# Fitting a minibinder to a Roseateles substrate-binding protein

A tryptophan on a loop is the landmark of this site on the target, a transporter substrate-binding domain-containing protein from Roseateles sp. Every structure here is computed, and every change in binding reflects how a structure prediction model scores the interface, not a measurement.

Target sequence: METQPPLRFIAPLNHTMPFISFEHGQLRSGIVKDLSDEVARRLGRSVEYLPVPPRRVGQVLAAGEADGVCYLGKGWIDGSFHWSPPVLDHIGVIAGLPEAPSIGSLGELAGMPLGTVHAYRYPQFEQALGKLFVRDDAPSMLANLRKLVAHRMRYALTELITLQYYNREHPQDGLKVAMETAHYRTYCAFTFAHKLPLDKLDEAVSAMVREGAVDRILERYR

Starting binder, 65 residues: MEKYKTVMFSFKDKNGTQKYYFMNIPESELTEENIEKEKDELVKEFKADKSTAKYIILKEIPRQI

Computed backbone of the complex, before any changes:
């Protein structure tokens, strides 16, 4: 039997650690890499990564230029795709400095500069606060958290895992969760453009979750 | 092409903590019956206070790509 071709996974270029790190144009590390590697390992296949700008992910996947992409919400990319079983939860949080008060409701943020990432959409906050949703944009999530540590604003939007990763790498800063916000499931998406073993892919993802492999991946970064 | 909407569920969980849970639902499946079914499942999963559980449909999908 001929050697099976690699599974080709998209690495979206907009992500930063703990999700994705590039070195010399190659995917080096991160949760997205580890998830993709584990799916491929369970299918007994090697893996290749395709760096793709975020706005092209749907087009590239639909055309079959890659086989799949992990860490997606359904509907983030245009087209028809095979969606895996749920892989891991995304937990959005408002981060604050250690002394910052906890926040009990979104309304408490009205008119306060809130650390955000350029080009990200925040409809939860846009609909809750309207014109009182005051963005203080940063070019990346790391920059967003560094602005918070530098006291440029009191609170910043991030992910729980990103905050935990930041604190592990910068134990002196001790950022706190002031409030949980968005909670949703993420998936892998796979192309229909050519034949893939979709049942085996779904089984691999389900087994990764059931056997605690996804939890072990997350532990590497927190 | 499948089009999705984000339904944001809100409720107080078993500890009284305000939770916001998002589901991206295909427009073809976006019915009151299906949304209420998903809401009931979340109330059970989080052991939430059913009287606090409600939803809105967001004007656009929260996304990072």
């Amino acid at each position: 039997m001929e050697t099976q071709p690699p599974l080709r996974f998209i690495a979206p270029l907009n992500h930063t650690m703990p999700f994705i790190s590039f070195e010399h144009g190659q995917l080096r590390s991160g949760i997205v890499k580890d998830l993709s590697d584990e799916v491929a390992r369970r299918l007994g296949r090697s893996v290749e990564y395709l760096p793709v700008p975020p706005r092209r992910v749907g087009q590239v996947l639909a055309a079959g230029e890659a086989d799949g992409v992990c860490y997606l919400g359904k509907g983030w990319i245009d087209g028809s795709f095979h969606w895996s079983p749920p892989v891991l939860d995304h937990i959005g949080v408002i981060a604050g400095l250690p002394e910052a008060p906890s926040i009990g409701s979104l309304g408490e943020l009205a008119g306060m500069p809130l650390g955000t990432v350029h080009a990200y959409r925040y409809p939860q906050f846009e609909q809750a606060l309207g014109k009182l949703f005051v963005r203080d944009d940063a070019p990346s999530m790391l920059a967003n958290l560094r602005k918070l540590v530098a006291h440029r604003m009191r609170y910043a939007l991030t992910e729980l895992i990103t905050l935990q990763y930041y604190n592990r790498e910068h134990p002196q800063d001790g950022l706190k969760v002031a409030m949980e916000t968005a909670h949703y499931r993420t998936y892998c998406a796979f192309t229909f453009a050519h034949k893939l073993p979709l049942d085996k892919l779904d089984e691999a993802v389900s087994a990764m979750v059931r056997e605690g492999a996804v939890d072990r991946i997350l532990e590497r970064y927190r | 092409m499948e089009k999705y909407k984000t339904v944001m569920f809100s409720f107080k969980d078993k500890n009284g903590t305000q939770k916001y849970y998002f589901m991206n639902i295909p427009e073809s499946e976006l019915t009151e019956e299906n949304i209420e079914k998903e809401k009931d499942e979340l109330v059970k999963e989080f052991k939430a206070d059913k009287s606090t559980a409600k939803y809105i449909i967001l004007k656009e999908i929260p996304r990072q790509i």

The binder's second strand pairs with the target's H183 through the backbones of Y20 and F22. Its tail, residues 58 to 65, runs past the target's P123 and R121 to that tryptophan, W76.

## The paired strand and its surroundings

What happens when Y20L trades a ring on the binder's second strand for a branched chain? The predicted effect is neutral, and the starting design stays. Leucine keeps the backbone bond to the target's H183 and still rests on L106 and T181, losing M179.

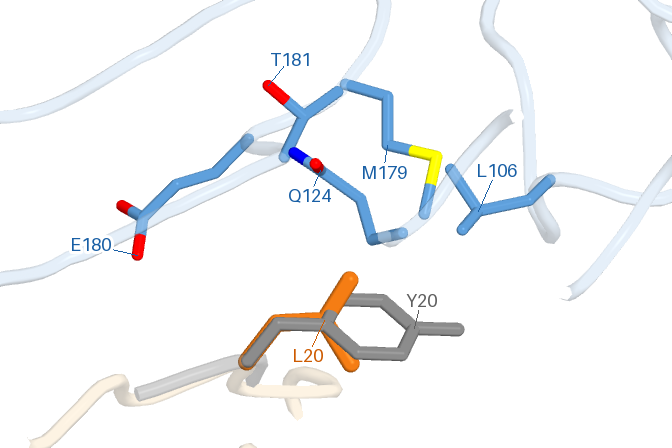
Y20L, with the old side chain gray, the new one orange, and target residues including L106, M179 and T181 blue. The close-ups each come from a single predicted structure, whose polar contacts are dashed; the text follows the consensus of the predictions, so the two can differ.

How does Y20N/L58V/Q64R fare, altering strand and tail together? It is far inferior by the score. N20 keeps only its backbone bond, V58 scarcely reaches the target's Q127, and R64 loses hydrogen bonds to the target's N14 and E159. Any of these losses could contribute.

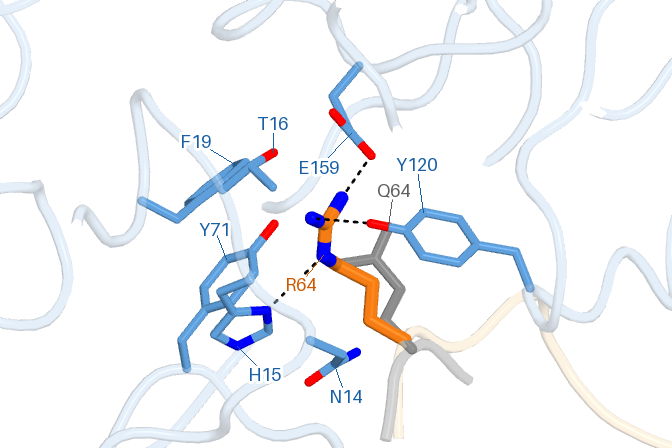
Q64R with the target's N14, Y120 and E159.

What about Y20I/N24D/L58F? The predicted effect is strongly negative. I20 shifts onto the target's Q124 and A182, while D24 hydrogen-bonds to the target's W76 instead of the K74 backbone. F58 keeps leucine's partners, and no single cause stands out.

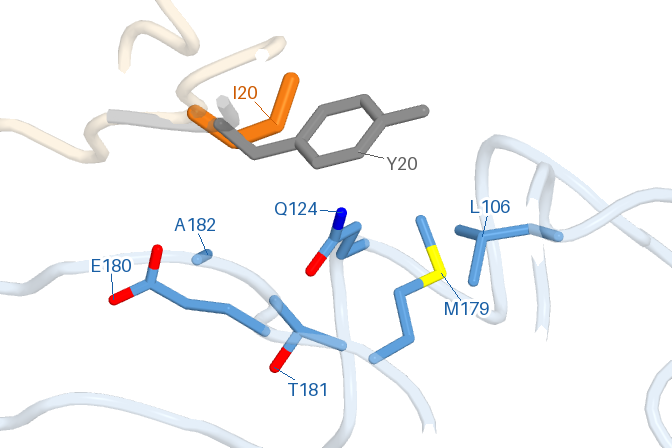
Y20I with the target's Q124, T181 and A182.

## The tail along the tryptophan loop

What does P62F do in the tail? It is superior by the score and is carried forward. Phenylalanine retains proline's backbone bond to the target's W76 and its contact with P123, and adds packing against W76 and Y184. A large nonpolar side chain plausibly suits these aromatic neighbors.

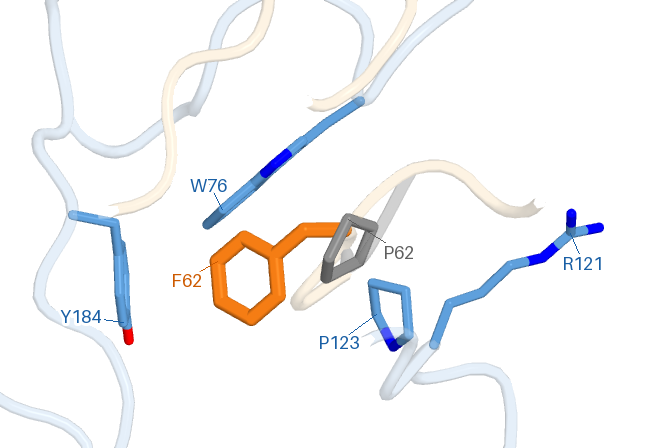
P62F with the target's W76, P123 and Y184.

From there, where does F62I/Q64P/I65Y lead? The result is far inferior by the score to the best design so far. I62 loses both its bond and its packing with the target's W76, and P64 leaves the target's Y120. A new hydrogen bond from Y65 to the target's H15 apparently cannot compensate.

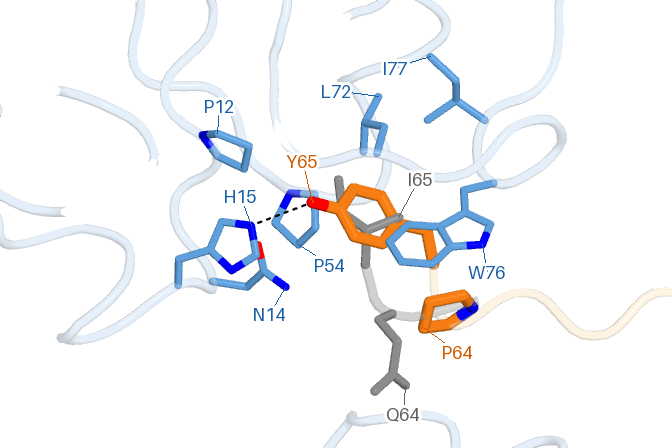
I65Y and Q64P with the target's H15, L72 and W76.

How does the tail respond to E60F/R63K/Q64F? The predicted effect is sharply negative. F64 finds a broad target patch including H15, F19 and Y71. However, F60 cannot form glutamate's salt bridge to the target's R121, and K63 loses arginine's bonds to the target backbone at A119 and R121, perhaps loosening the tail.

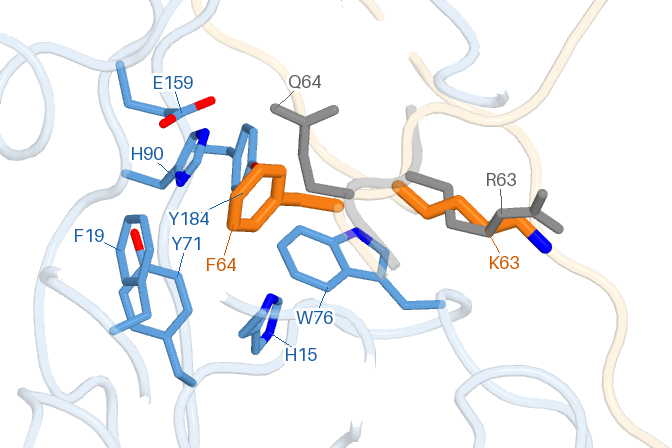
Q64F and R63K with the target's H15, F19, Y71 and W76.

And Y20F/E60F/F62Q? By the score, it is inferior. F20 moves from the target's A182 to M179 and T181, the salt bridge at binder position 60 disappears again, and polar Q62 stops packing against the target's W76 and P123.

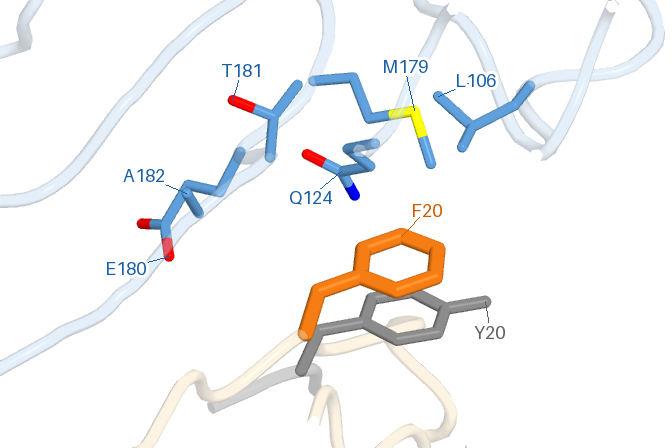
Y20F with the target's M179, T181 and A182.

What follows from M1I/F22A/F62V, which removes two rings? The predicted effect is negative. A22 keeps the strand pairing but sheds its packing, V62 no longer leans on the target's W76, and I1 shifts from the target's D78 to G79. Less buried nonpolar surface is a likely reason.

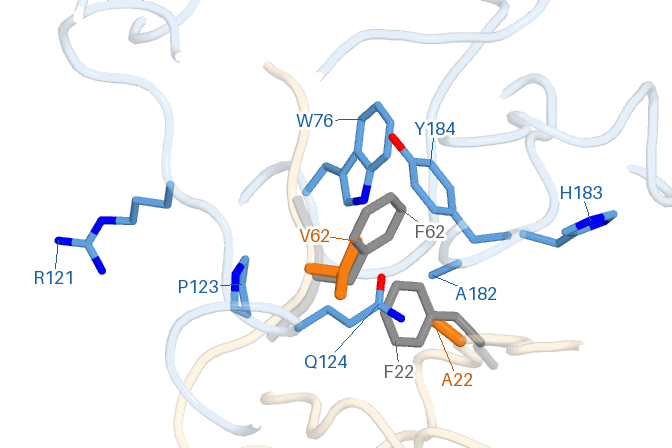
F62V and F22A with the target's W76, P123, A182 and Y184.

What comes of spreading substitutions across two strands and the tail with Y4D/I56L/R63Y? This variant is far inferior by the score. D4 loses tyrosine's hydrogen bond to the target's W83 and only grazes K74 and G75. L56 draws back from the target's Q127, and Y63 keeps only its contact with the target's W76.

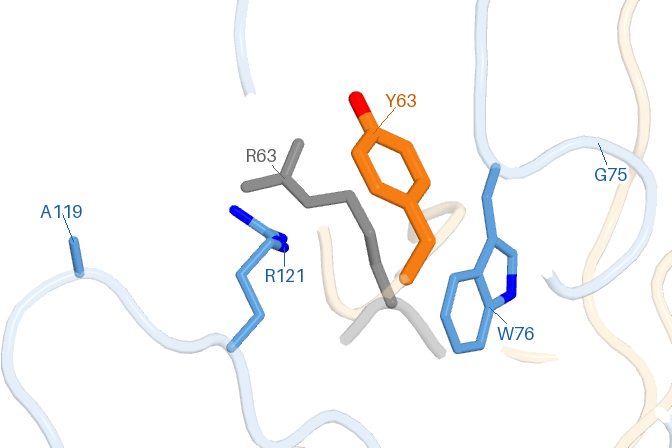
R63Y with the target's W76, A119 and R121.

## The tail's tip and its aromatic neighbors

What does Q64F do alone? Its predicted effect is negative. The ring leaves the target's Y120 for the H15, F19 and Y71 patch, while the binder's Y4 and R63 lose hydrogen bonds to the target's W83 and A119. Reaching that patch may pull other contacts out of place.

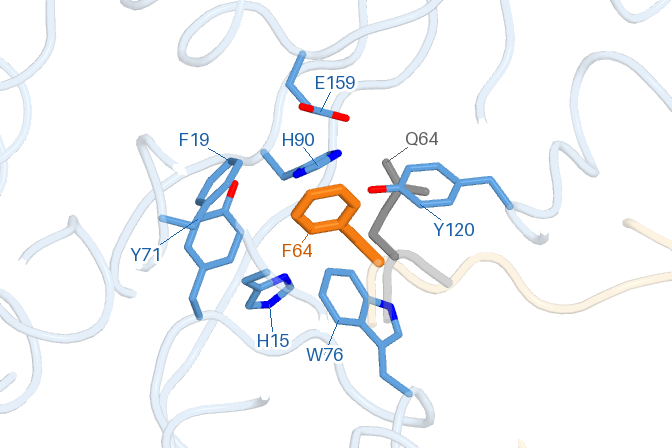
Q64F with the target's H15, F19, Y71 and Y120.

How does a larger ring fare, in N24Q/I61Y/Q64W? The score rates this variant far inferior. W64 exchanges the target's Y120 for P123, A182 and Y184, and Y61 gains bonds to the target backbone from K74 to W76. Q24 loses asparagine's bond to that same loop, but the contacts do not clearly explain so large a drop.

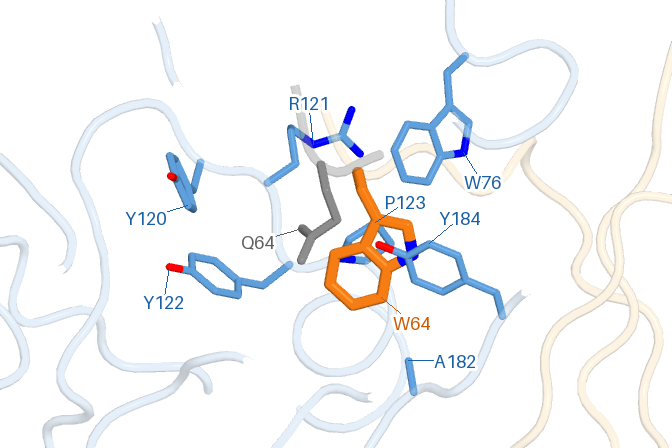
Q64W with the target's W76, P123, A182 and Y184.

What if phenylalanine comes with other partners, in F22L/E45S/Q64F? The predicted effect is positive, and all three substitutions join P62F in the best design so far. F64 now lies against the target's W76, Y120, Y122 and Y184, with a backbone bond to Y120. L22 keeps the target's A182 but releases P123 and Q124, and S45, in the helix, gives up a salt bridge to the target's R185. The combination may let the tail settle differently, though no one substitution can take the credit.

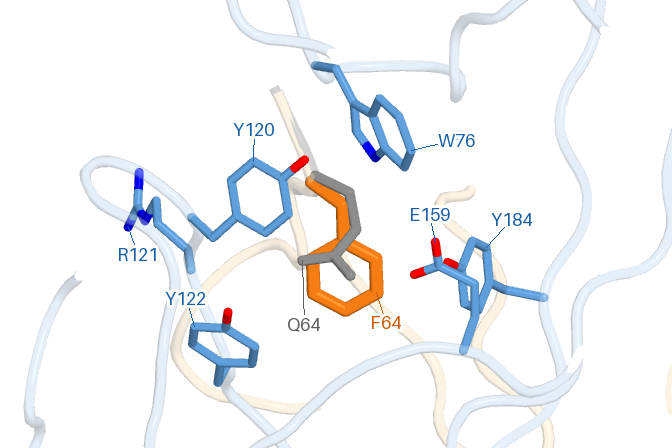
Q64F with the target's W76, Y120, Y122 and Y184.

## Polar contacts and packing along strand and tail

What happens when Y21F removes a hydroxyl from the paired strand? The score is essentially unchanged, so tyrosine stays. Hydrogen bonds to the target's D89 and R185 vanish while packing on H183, Y184 and R185 persists, suggesting the hydroxyl adds little.

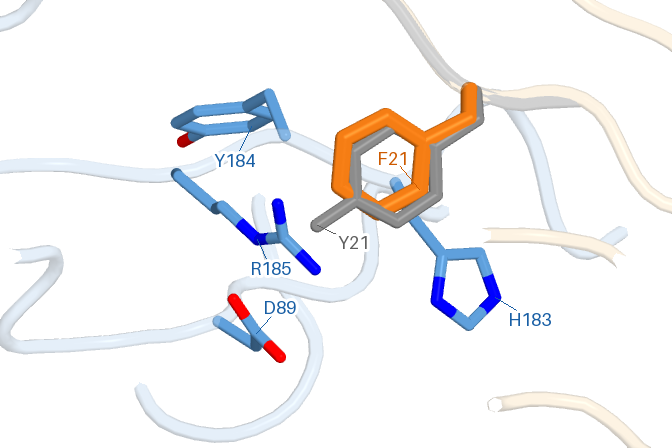
Y21F with the target's D89, H183, Y184 and R185.

How about E60Q/F62Y/R63M? The predicted effect is neutral, and none is kept. Q60 loses the salt bridge to the target's R121, but M63 preserves the backbone pairing with it and removes a nearby like charge. Y62 packs as before and adds a bond to the target's R185 backbone. Gains and losses may cancel.

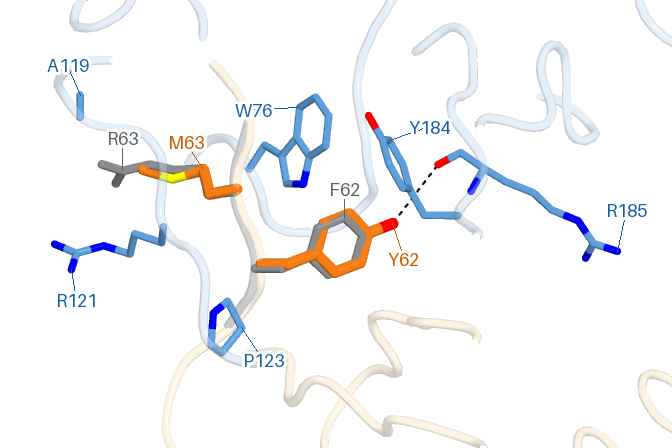
F62Y and R63M with the target's W76, R121 and R185.

Where does the same tyrosine lead in K19N/L42F/F62Y? This design is inferior by the score. Y62 repeats its contacts from the previous round, and binder position 42 stays at the fringe. N19 loses lysine's salt bridge to the target's E180, a plausible cause that is not tested alone.

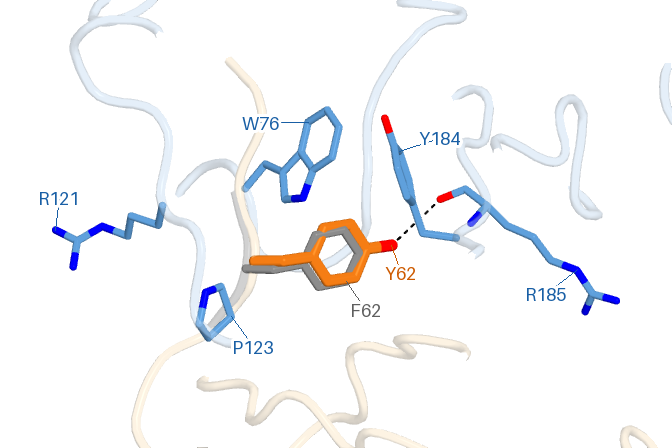
F62Y with the target's W76, Y184 and R185.

What does Y20L do in the current background? This time its predicted effect is negative. Leucine moves off the target's A182 onto L106, M179 and T181, while the binder's Y4 loses its bond to the target's W83 and the binder's K19 stops packing on the target's E180. A substitution's effect can depend on the design around it.

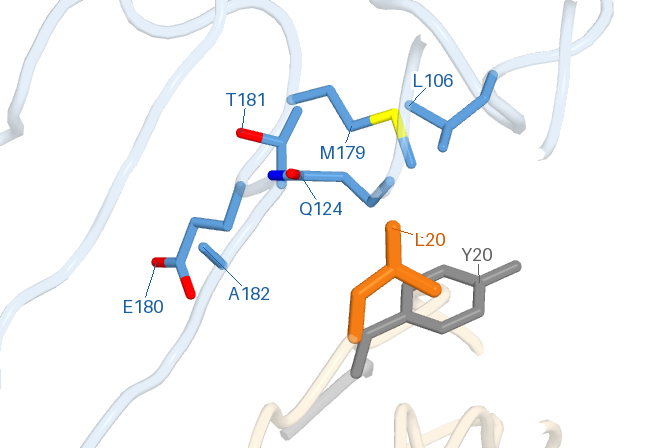
Y20L with the target's L106, M179, T181 and A182.

And R63Y by itself? The score holds about level, and arginine stays. Tyrosine keeps the backbone pairing with the target's R121 and rests on W76, A119 and R121. The large drop with Y4D/I56L/R63Y therefore probably involves the other substitutions or the earlier background.

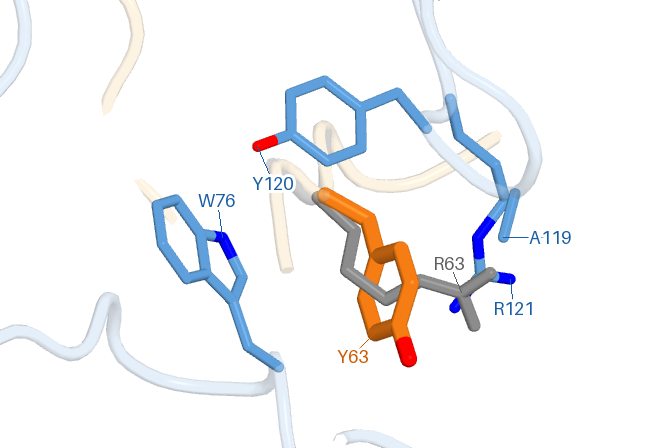
R63Y with the target's W76, A119, Y120 and R121.

How does the tail take E60G/F62L/F64Q? The predicted effect is negligible, and the set is not adopted. G60 drops the salt bridge, and L62 keeps its backbone bond to the target's W76 without packing on it. Q64 stays beside the target's Y120 and bonds to Y184, while the binder's I65 gains the target's P54 and V57, possibly offsetting the losses.

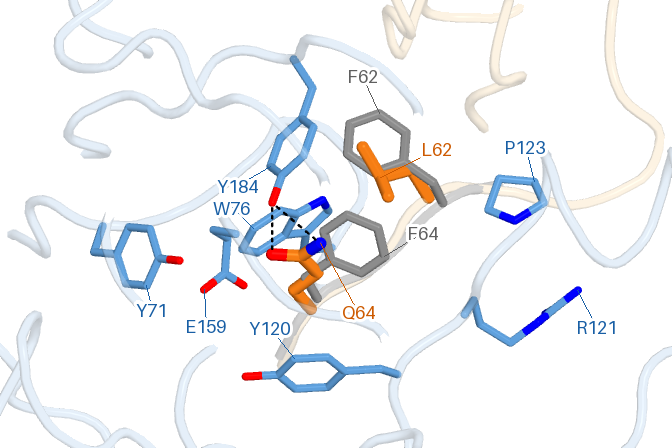
F64Q and F62L with the target's W76, Y120, P123 and Y184.

## The whole interface

The best design overall carries F22L/E45S/P62F/Q64F. It is far superior to the start by the score, and its interface is predicted with confidence.

Final sequence: MEKYKTVMFSFKDKNGTQKYYLMNIPESELTEENIEKEKDELVKSFKADKSTAKYIILKEIFRFI

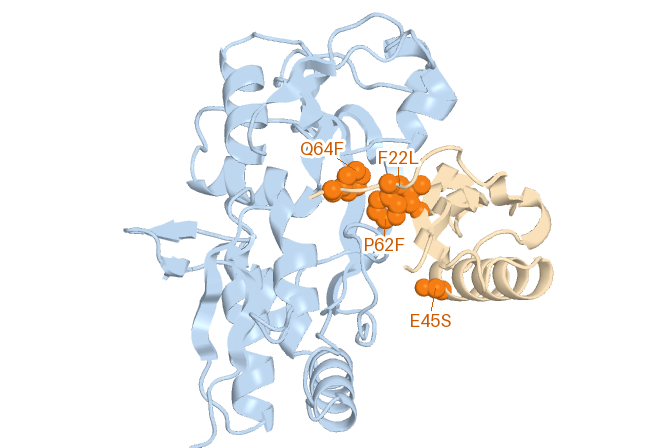
The final complex, with the target pale blue, the binder pale orange and the side chains that differ from the start as orange spheres.

The predictions favor a binder strand that pairs with the target's H183 through positions 20 and 22, with tyrosine at 20, an aromatic ring at 21 and a sizeable nonpolar residue at 22. They also appear to favor keeping the binder's K19 opposite the target's E180, and the binder's Y4 and N24 against the target's K74 loop, although those three change only in combinations.

In the tail, the clearest preference is phenylalanine over proline at 62, against the target's W76, P123 and Y184; tyrosine and leucine are tolerated in some combinations. Position 63 accepts arginine, tyrosine or methionine where its backbone still pairs with the target's R121, and the salt bridge from 60 is sometimes dispensable. Position 64 can be phenylalanine or glutamine when it sits beside the target's W76 and Y120.

The predictions generally disfavor designs that draw the tail's tip away from the target's Y120 or strip packing from several positions at once, even when new contacts appear elsewhere.